# Fitting an antibody Fv to a Pseudomonas DUF1654 protein

The surface this antibody covers is made of helices, a strand and nearby loops on a DUF1654 domain-containing protein from Pseudomonas. It combines a hydrophobic patch with histidines and several acidic side chains. The target sequence may represent just one domain of the protein.

Target: MEAHSLDRQSAKTYAALTRRIHAAVHSRLAQAEHQVIIRREPHESQSDWDRLIEEIRDAEVVTITPRPDGSAHLAWYVENEL

Starting Fv: VH: EVQLQQSGPELVKPGASVKMSCKASGYTFVFFRMHWVKQKPGQGLEWIGYIFPLTDSTKYNEKFKGKATLTSDKSSSTAYMELSSLTSEDSAVYYCARTGSEAYWGQGTLVTVSA VL: DIVMTQSPATLSVTPGDRVSLSCRASQSIGSNLHWYRQKSHESPRLLIKYASTRMSGIPSRFSGSGSGSDFTLSINSVEPEDVGVYYCQNTLNGAWTFGSGTKLEIK

Folding the sequences together gives this model.
């Protein structure tokens, strides 16, 4: 595969992954508990998943904890507005 | 590639409101605070506040409470700022910015308040 | 309510000069201090994060030092492309506070 074809394909699959994770973290339960367990789906690439995990680690306000089964626990705090 | 694309310039009358946008791409929008910064012509940078799209929580510089309202739309990865009760003191360039391991700034939205 | 004080307000120099820009916080901010440069009609560009970490693509002539409440940005040999306004930024507790800026000019 040509390098630019791989980059375009990775951008599409990464966007789909982030959209699914957006939905998971905005679920009613996740928002109420300020936490969620996320898992890679079988059709999602490990490289997209690893990129997402590194991006979340880079975020200042989200705590990410790897789990033995390969999933990840996300937790965050809600700051009060003055 | 991470990009923050801001809406175009606004010419508005005193007393009106204006709403501008900052569309994010190339990263996972909800996990990062989006900050907003004001810069009057020839002057320094002034922090307005942030929104955290994951929780929809906001934090404001006290100076801008009642002036600025920050919202986001996670389905379009877009942050918004609305400025109300405009006066000439609100004429400025307004930036959105996201930080992390790298800093990303939008190109700025010029707001001109003129009678 | 942290105030960031920058000095000098304007610095006129000759290429090759070594310069130091000062930034003082009204209370301790640890290392939550960052340096930006803004050129005319451009968005601010991050030069140094967390007081001393130089960003990728920033020339080695730029360095930052300090912690707590007193911080310095140094340019060890000014080049003409270094003109602009330099801002320090506090990010402690997620709120941002900018200094008033130091304008760097070439004589």
């Amino acid at each position: 595969m040509e390098a630019h074809s791989l980059d375009r394909q990775s951008a599409k699959t990464y966007a789909a992954l982030t959209r699914r994770i957006h939905a998971a973290v905005h679920s009613r339960l996740a928002q109420a508990e300020h936490q969620v367990i996320i898992r890679r789906e079988p059709h999602e690439s490990q490289s997209d998943w690893d990129r997402l995990i590194e991006e979340i680690r880079d975020a200042e306000v989200v705590t990410i904890t790897p789990r033995p089964d390969g999933s990840a626990h996300l937790a965050w705090y809600v700051e009060n507005e003055l | 590639e991470v990009q923050l694309q801001q809406s175009g310039p606004e010419l508005v009358k005193p007393g009106a409101s204006v709403k501008m946008s900052c569309k994010a791409s190339g990263y996972t929008f909800v996990f990062f605070r989006m900050h907003w910064v004001k810069q009057k012509p020839g002057q320094g940078l002034e922090w307005i506040g942030y929104i955290f799209p994951l929780t929809d929580s906001t934090k404001y510089n006290e100076k801008f409470k009642g002036k600025a309202t920050l919202t986001s739309d996670k389905s379009s990865s877009t942050a918004y700022m609305e400025l109300s009760s405009l006066t000439s003191e609100d004429s400025a360039v307004y930036y959105c910015a996201r930080t992390g391991s790298e800093a990303y700034w939008g190109q700025g939205t010029l707001v001109t308040v003129s009678a | 309510d942290i105030v960031m004080t920058q000095s000098p307000a304007t610095l006129s120099v000759t290429p090759g000069d070594r310069v130091s820009l000062s930034c003082r916080a009204s209370q301790s901010i640890g290392s939550n201090l960052h340096w930006y440069r803004q050129k005319s009609h451009e968005s601010p560009r991050l030069l140094i994060k967390y007081a001393s970490t130089r960003m990728s693509g920033i020339p080695s002539r730029f360095s930052g030092s300090g912690s707590g409440s007193d911080f310095t940005l140094s340019i060890n040999s000014v080049e003409p492309e270094d003109v602009g306004v330099y801002y320090c930024q506090n990010t402690l507790n997620g709120a941002w506070t900018f200094g008033s800026g130091t304008k760097l000019e070439i004589k």

All structures and binding changes here come from computer prediction, with nothing measured at the bench. Binder residues carry H: for the heavy chain or L: for the light chain, and unprefixed residues belong to the target. Numbering is sequential along each chain and follows no antibody scheme.

In the starting model, H:Phe31 of CDR-H1 lies against Ile21, Val25, Ile56 and Leu74. CDR-H2 reaches Val25, Val61 and Trp76, while CDR-H3 meets Asp58. Each variant makes one swap in the incumbent, the best design so far, and is compared with it.

## Variant 1: H:L54V

Suppose H:L54V were present. Would the Fv be predicted to become a poorer binder?

Result: Yes, a poorer one in the model. H:Leu54 in CDR-H2 rests against Val25 and Trp76 and makes backbone hydrogen bonds with His26 and Gln31. Valine keeps these contacts except for the His26 bond. Elsewhere, H:Gly26 gains a backbone hydrogen bond with Arg51, and H:Arg33 trades contact with Val61 for a salt bridge to Glu60. Valine is shorter and branches nearer the backbone, so it probably fits this hydrophobic spot less well. Leucine stays.

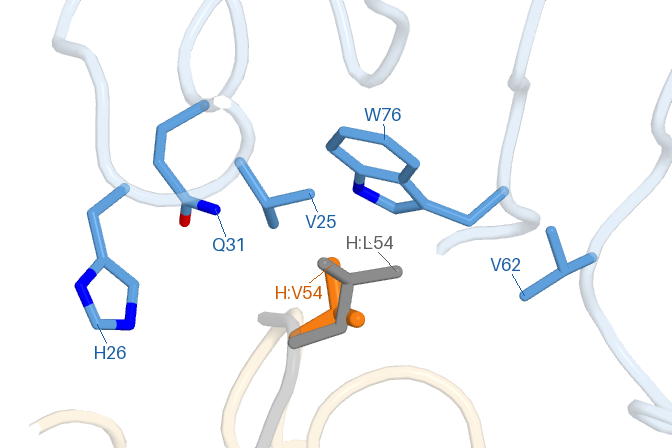
H:L54V near Val25, His26, Gln31 and Trp76, with the old side chain gray, the new one orange and target residues blue. Throughout, dashed lines are the polar contacts of just the one model drawn; only those that persist from model to model count as bonds in the text.

## Variant 2: H:T58H

Does H:T58H bring about stronger predicted binding than that of the incumbent?

Result: No; computed binding roughly matches it. H:Thr58 in CDR-H2 has no lasting contact with the target, and the larger histidine only grazes Glu81. A glancing contact at the rim apparently adds little, and the swap is dropped.

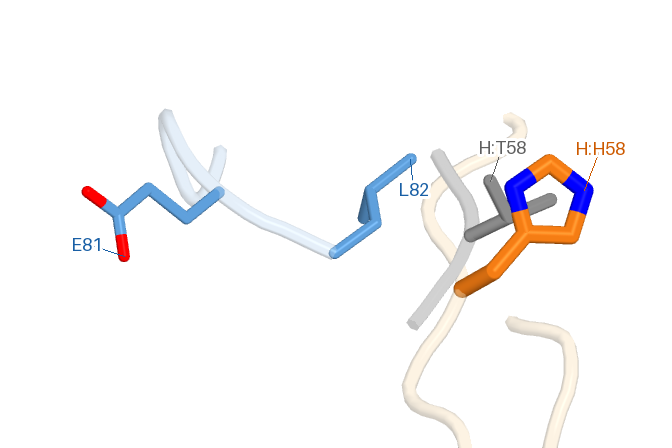
H:T58H with Glu81 and Leu82 of the target.

## Variant 3: H:R33K

What would you expect if H:R33K were applied and the complex modelled again?

Result: Expect weaker binding, most likely. H:Arg33 in CDR-H1 touches Val61 and forms a salt bridge with Glu79. Lysine keeps the Val61 contact but loses the bridge, despite having the same charge. Arginine's longer reach and broad guanidinium group probably suit this carboxylate better, and the incumbent retains it.

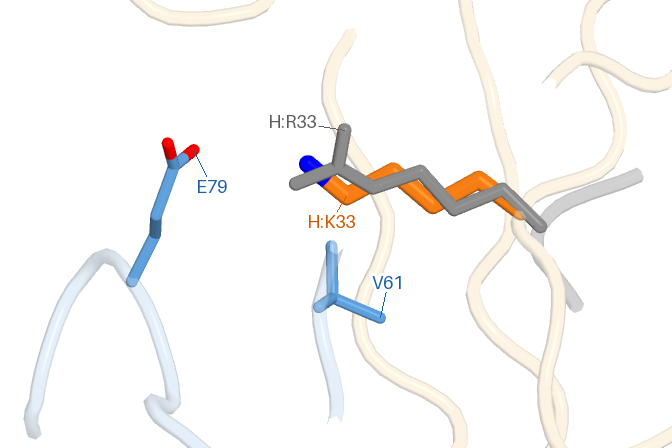
H:R33K with Val61 and Glu79 of the target.

## Variant 4: H:K59R

Does predicted binding get worse or better with H:K59R?

Result: Most likely neither. H:Lys59 in CDR-H2 just brushes Glu79, and arginine settles into no contact with the target. Being near an acidic residue does not guarantee a salt bridge. The incumbent is unchanged.

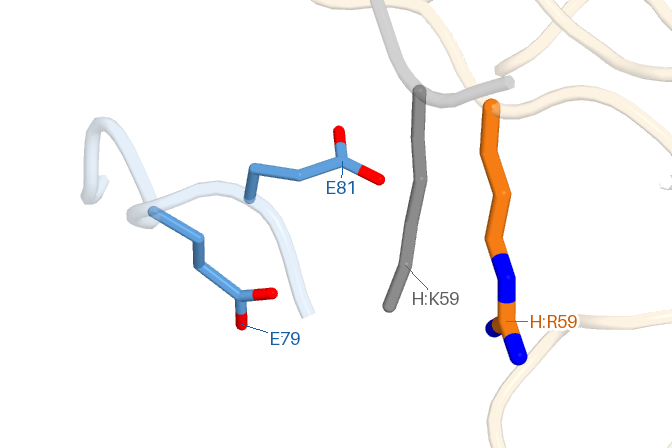
H:K59R with Glu79 and Glu81 of the target.

## Variant 5: H:F52M

With H:F52M present, would the Fv become a poorer binder in the model?

Result: No, it is predicted to be about as good as before. H:Phe52 in CDR-H2 leans on Val61, and methionine does the same. As in variant 1, H:Gly26 gains its bond with Arg51, and H:Arg33 leaves Val61 and pairs with Glu60. A flexible hydrophobic chain seems to cover Val61 as well as a ring does. With no gain, phenylalanine stays.

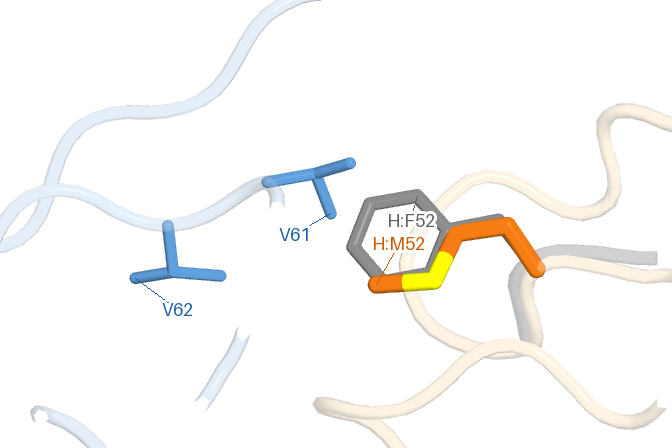
H:F52M with Val61 and Val62 of the target.

## Variant 6: H:S57D

Does H:S57D lead to stronger computed binding than the incumbent shows?

Result: No; the predictions are about level. H:Ser57 in CDR-H2 skims Val78 and Glu79, while aspartate skims Glu79 and Asn80. A negative charge near Glu79 could be repulsive, but the contact is perhaps too loose to matter. The swap is not kept.

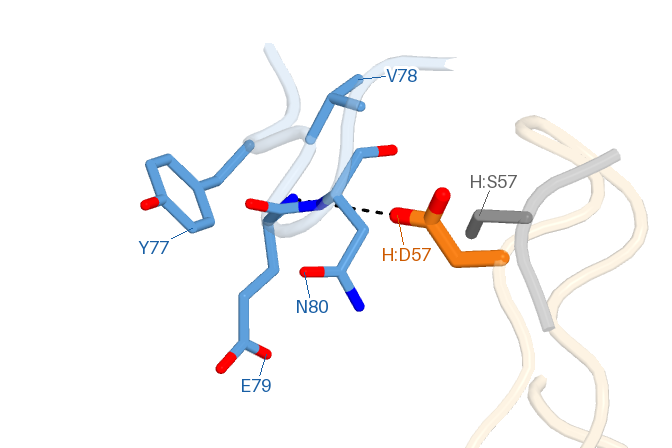
H:S57D beside the target stretch from Tyr77 to Asn80.

## Variant 7: H:Y50F

What would you expect from the model if H:Y50F were applied?

Result: Expect roughly unchanged binding. H:Tyr50 in CDR-H2 hydrogen-bonds to Glu79, whereas phenylalanine, lacking the hydroxyl, loses touch with the target. The bond appears dispensable, possibly because H:Arg33 still pairs with the same glutamate. The incumbent keeps tyrosine.

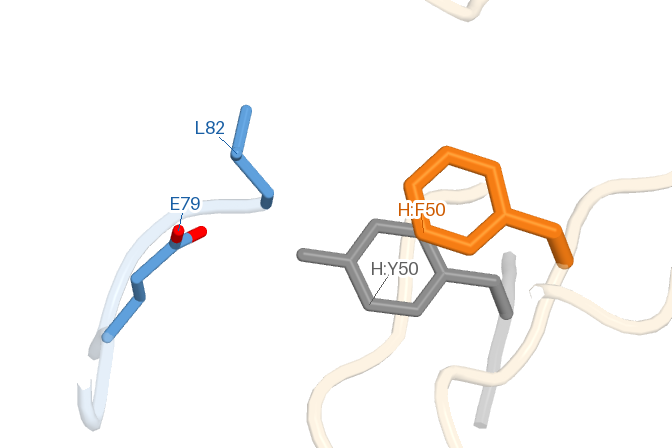
H:Y50F with Glu79 and Leu82 of the target.

## Variant 8: H:P53A

Is binding predicted to get worse or better with H:P53A?

Result: Neither, in all likelihood. H:Pro53 in CDR-H2 makes only faint contact with His26, as does alanine. Proline restricts the backbone, but the modelled loop seems to manage without that restraint. Alanine offers no advantage and is set aside.

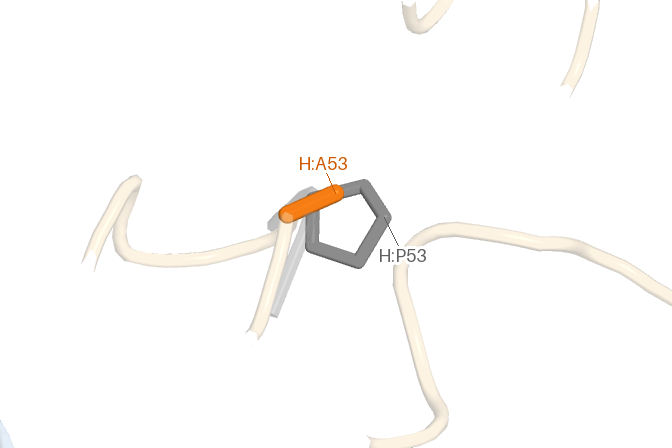
H:P53A, with no target residue close enough to be drawn.

## Variant 9: H:L54F

Suppose H:L54F were present. Would the Fv be expected to bind more poorly?

Result: Yes, it is a poorer binder by prediction. Leucine sits against Val25 and Trp76, with backbone bonds to His26 and Gln31. With phenylalanine, the model finds no reliable placement, so the new contacts cannot be described. Since the smaller valine also falls short, the site may depend on shape as well as hydrophobicity. Leucine remains.

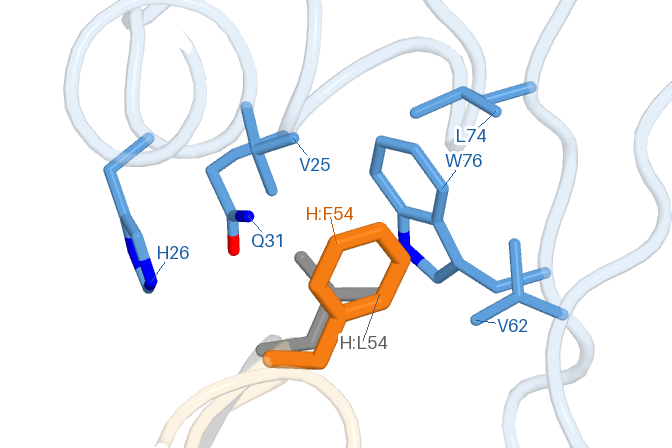
H:L54F with target residues including Val25, His26, Gln31 and Trp76.

## Variant 10: H:G100S

Does H:G100S bring about stronger predicted binding than that of the incumbent?

Result: Yes, stronger binding results in the model. H:Gly100 in CDR-H3 hardly reaches Asp58, but serine forms a hydrogen bond with it, next to the one from H:Ser101. A small hydroxyl side chain is a natural partner for a carboxylate, which plausibly explains the gain. H:Gly26 also bonds with Arg51 and H:Arg33 leaves Val61, though both shifts occur in variants 1 and 5 without improvement. This variant becomes the incumbent.

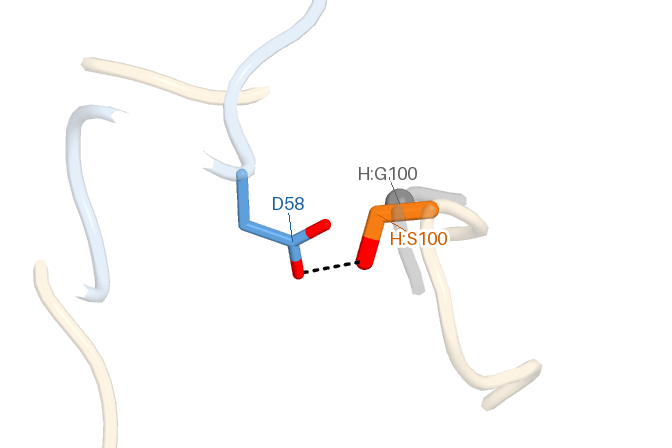
H:G100S with Asp58 of the target.

## Variant 11: H:F32Y

What would you expect if H:F32Y were added and the complex modelled?

Result: Expect weaker binding, probably. H:Phe32 in CDR-H1 lies along Glu55, Asp58 and Ala59 on a target helix. Tyrosine keeps those contacts and adds hydrogen bonds to Asp58 and the backbone of Glu55. Further contacts form between H:Arg33 and Val61, H:Lys74 and His22, and H:Ser100 and Asp58.

Against that, H:Gly26 loses its bond with Arg51, H:Thr28 leaves Leu52, and H:Val30 leaves His26. Making room for the hydroxyl may displace the loop, though the contacts alone do not settle the cause. The incumbent keeps phenylalanine.

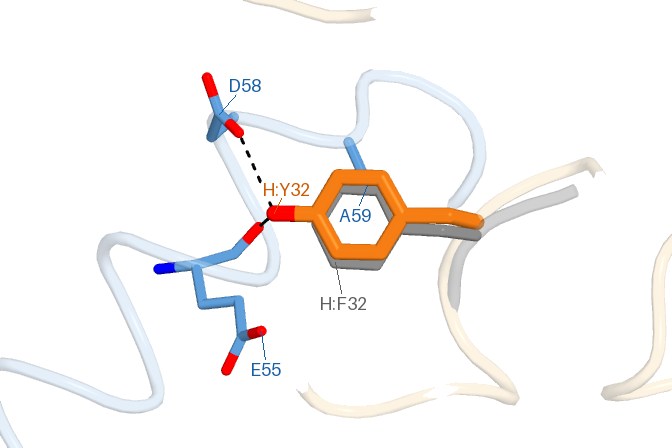
H:F32Y with Glu55, Asp58 and Ala59 of the target.

## Variant 12: H:R98M

Does computed binding get worse or better with H:R98M?

Result: Worse, most likely. H:Arg98 in CDR-H3 is only lightly in touch with Asp58, and methionine makes no stable target contact. Hydrogen bonds also vanish elsewhere: H:Ser100 with Asp58, H:Gly26 with Arg51, and H:Leu54 with His26. The arginine may support the binding loops, or supply useful positive charge near the acidic helix. It is retained.

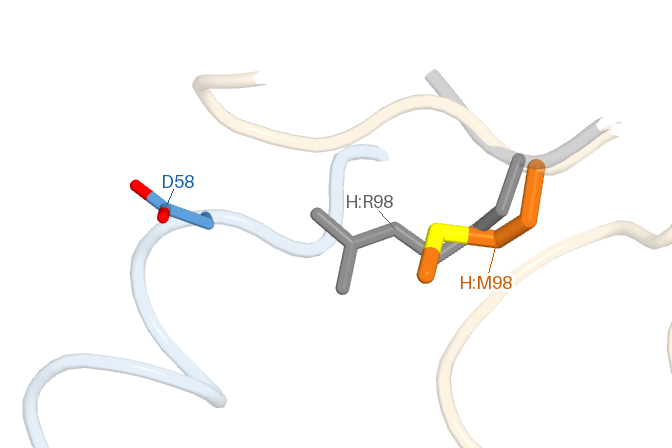
H:R98M with Asp58 of the target.

## Variant 13: H:L54Y

Suppose H:L54Y were present. Would the model make the Fv a poorer binder?

Result: Yes, a far poorer one by prediction. Leucine has a defined seat against Val25 and Trp76, with its backbone bonded to His26 and Gln31, but tyrosine cannot be placed with confidence. A bulky ring with a polar tip is presumably hard to accommodate here. Taken with valine and phenylalanine, this suggests that the site suits leucine's particular size and branching. The swap is rejected.

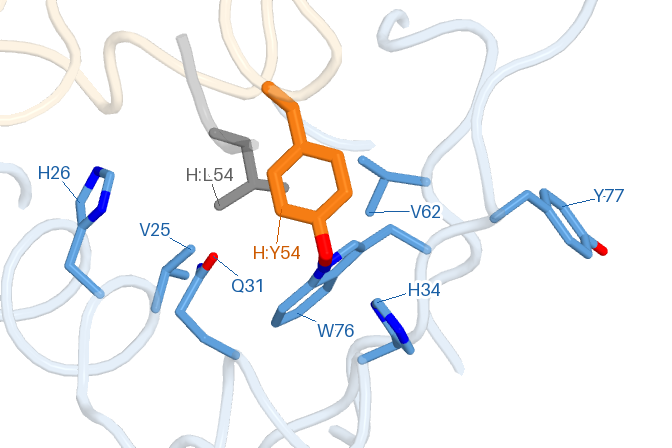
H:L54Y with target residues including Val25, His26, Gln31 and Trp76.

## Variant 14: H:T28S

Does H:T28S give stronger computed binding than that of the incumbent?

Result: Yes, binding is predicted to strengthen. In the incumbent, H:Thr28 of CDR-H1 touches Thr18 and Leu52, and hydrogen-bonds to Glu55 through both backbone and side chain. Serine keeps the Glu55 bonds and the Thr18 contact but no longer meets Leu52. That loss does not itself explain a gain, although removing the methyl group may let the loop settle more comfortably. This variant becomes the incumbent.

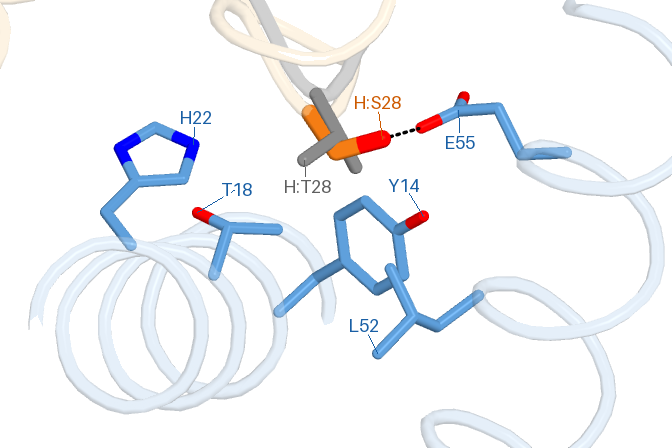
H:T28S with target residues including Thr18, Leu52 and Glu55.

## Variant 15: L:S52T

What would you expect if L:S52T were applied and modelled against the target?

Result: Expect about the same binding. Neither L:Ser52 in CDR-L2 nor its threonine replacement engages the target consistently, so the extra methyl group probably has nothing to act on. The swap is not carried forward.

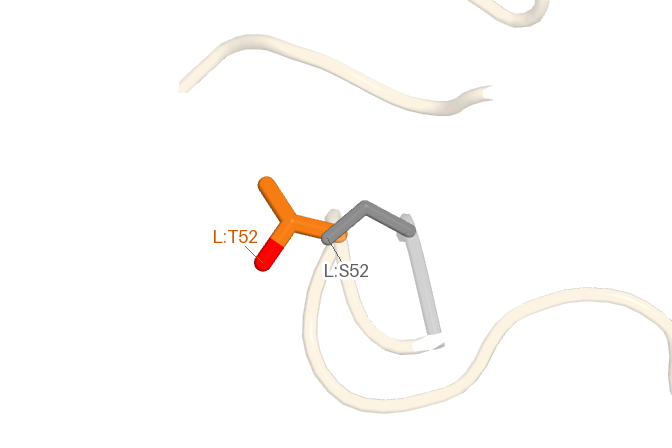
L:S52T, with no target residue near enough to be shown.

## The best design

The best design carries H:T28S+H:G100S. It is predicted to bind far better than the starting Fv, with moderate confidence in the modelled interface.

Final Fv: VH: EVQLQQSGPELVKPGASVKMSCKASGYSFVFFRMHWVKQKPGQGLEWIGYIFPLTDSTKYNEKFKGKATLTSDKSSSTAYMELSSLTSEDSAVYYCARTSSEAYWGQGTLVTVSA VL: DIVMTQSPATLSVTPGDRVSLSCRASQSIGSNLHWYRQKSHESPRLLIKYASTRMSGIPSRFSGSGSGSDFTLSINSVEPEDVGVYYCQNTLNGAWTFGSGTKLEIK

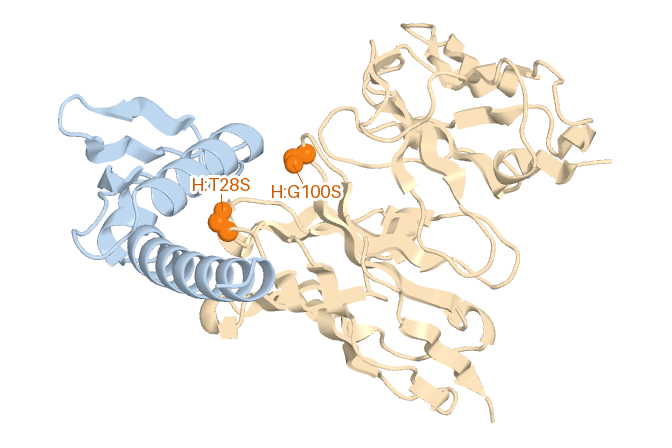
The whole final complex, with the target pale blue, the binder pale orange and the side chains changed by H:T28S+H:G100S as orange spheres.

## What this target wants from a binder

The predictions favor an interface carried by the heavy chain, with well-fitted hydrophobic side chains at its center. H:Phe31 covers Ile21, Val25, Ile56, Val62 and Leu74, and H:Val30 meets His22 and His26, though neither position is varied here. Against Val25 and Trp76, H:Leu54 is preferred to valine, phenylalanine and especially tyrosine. Over Val61, either H:Phe52 or methionine serves.

At the acidic residues, the models favor small hydroxyl side chains and well-placed arginines: H:Ser28 at Glu55, H:Ser100 alongside H:Ser101 at Asp58, H:Arg33 bridging to Glu79, and H:Arg98 near Asp58.

Besides those replacements for H:Leu54, they argue against lysine for H:Arg33, methionine for H:Arg98, and tyrosine for H:Phe32, despite its added hydrogen bonds. The swaps tried at H:Tyr50, H:Pro53, H:Ser57, H:Thr58, H:Lys59 and L:Ser52 leave predicted binding about the same, so these positions appear more forgiving.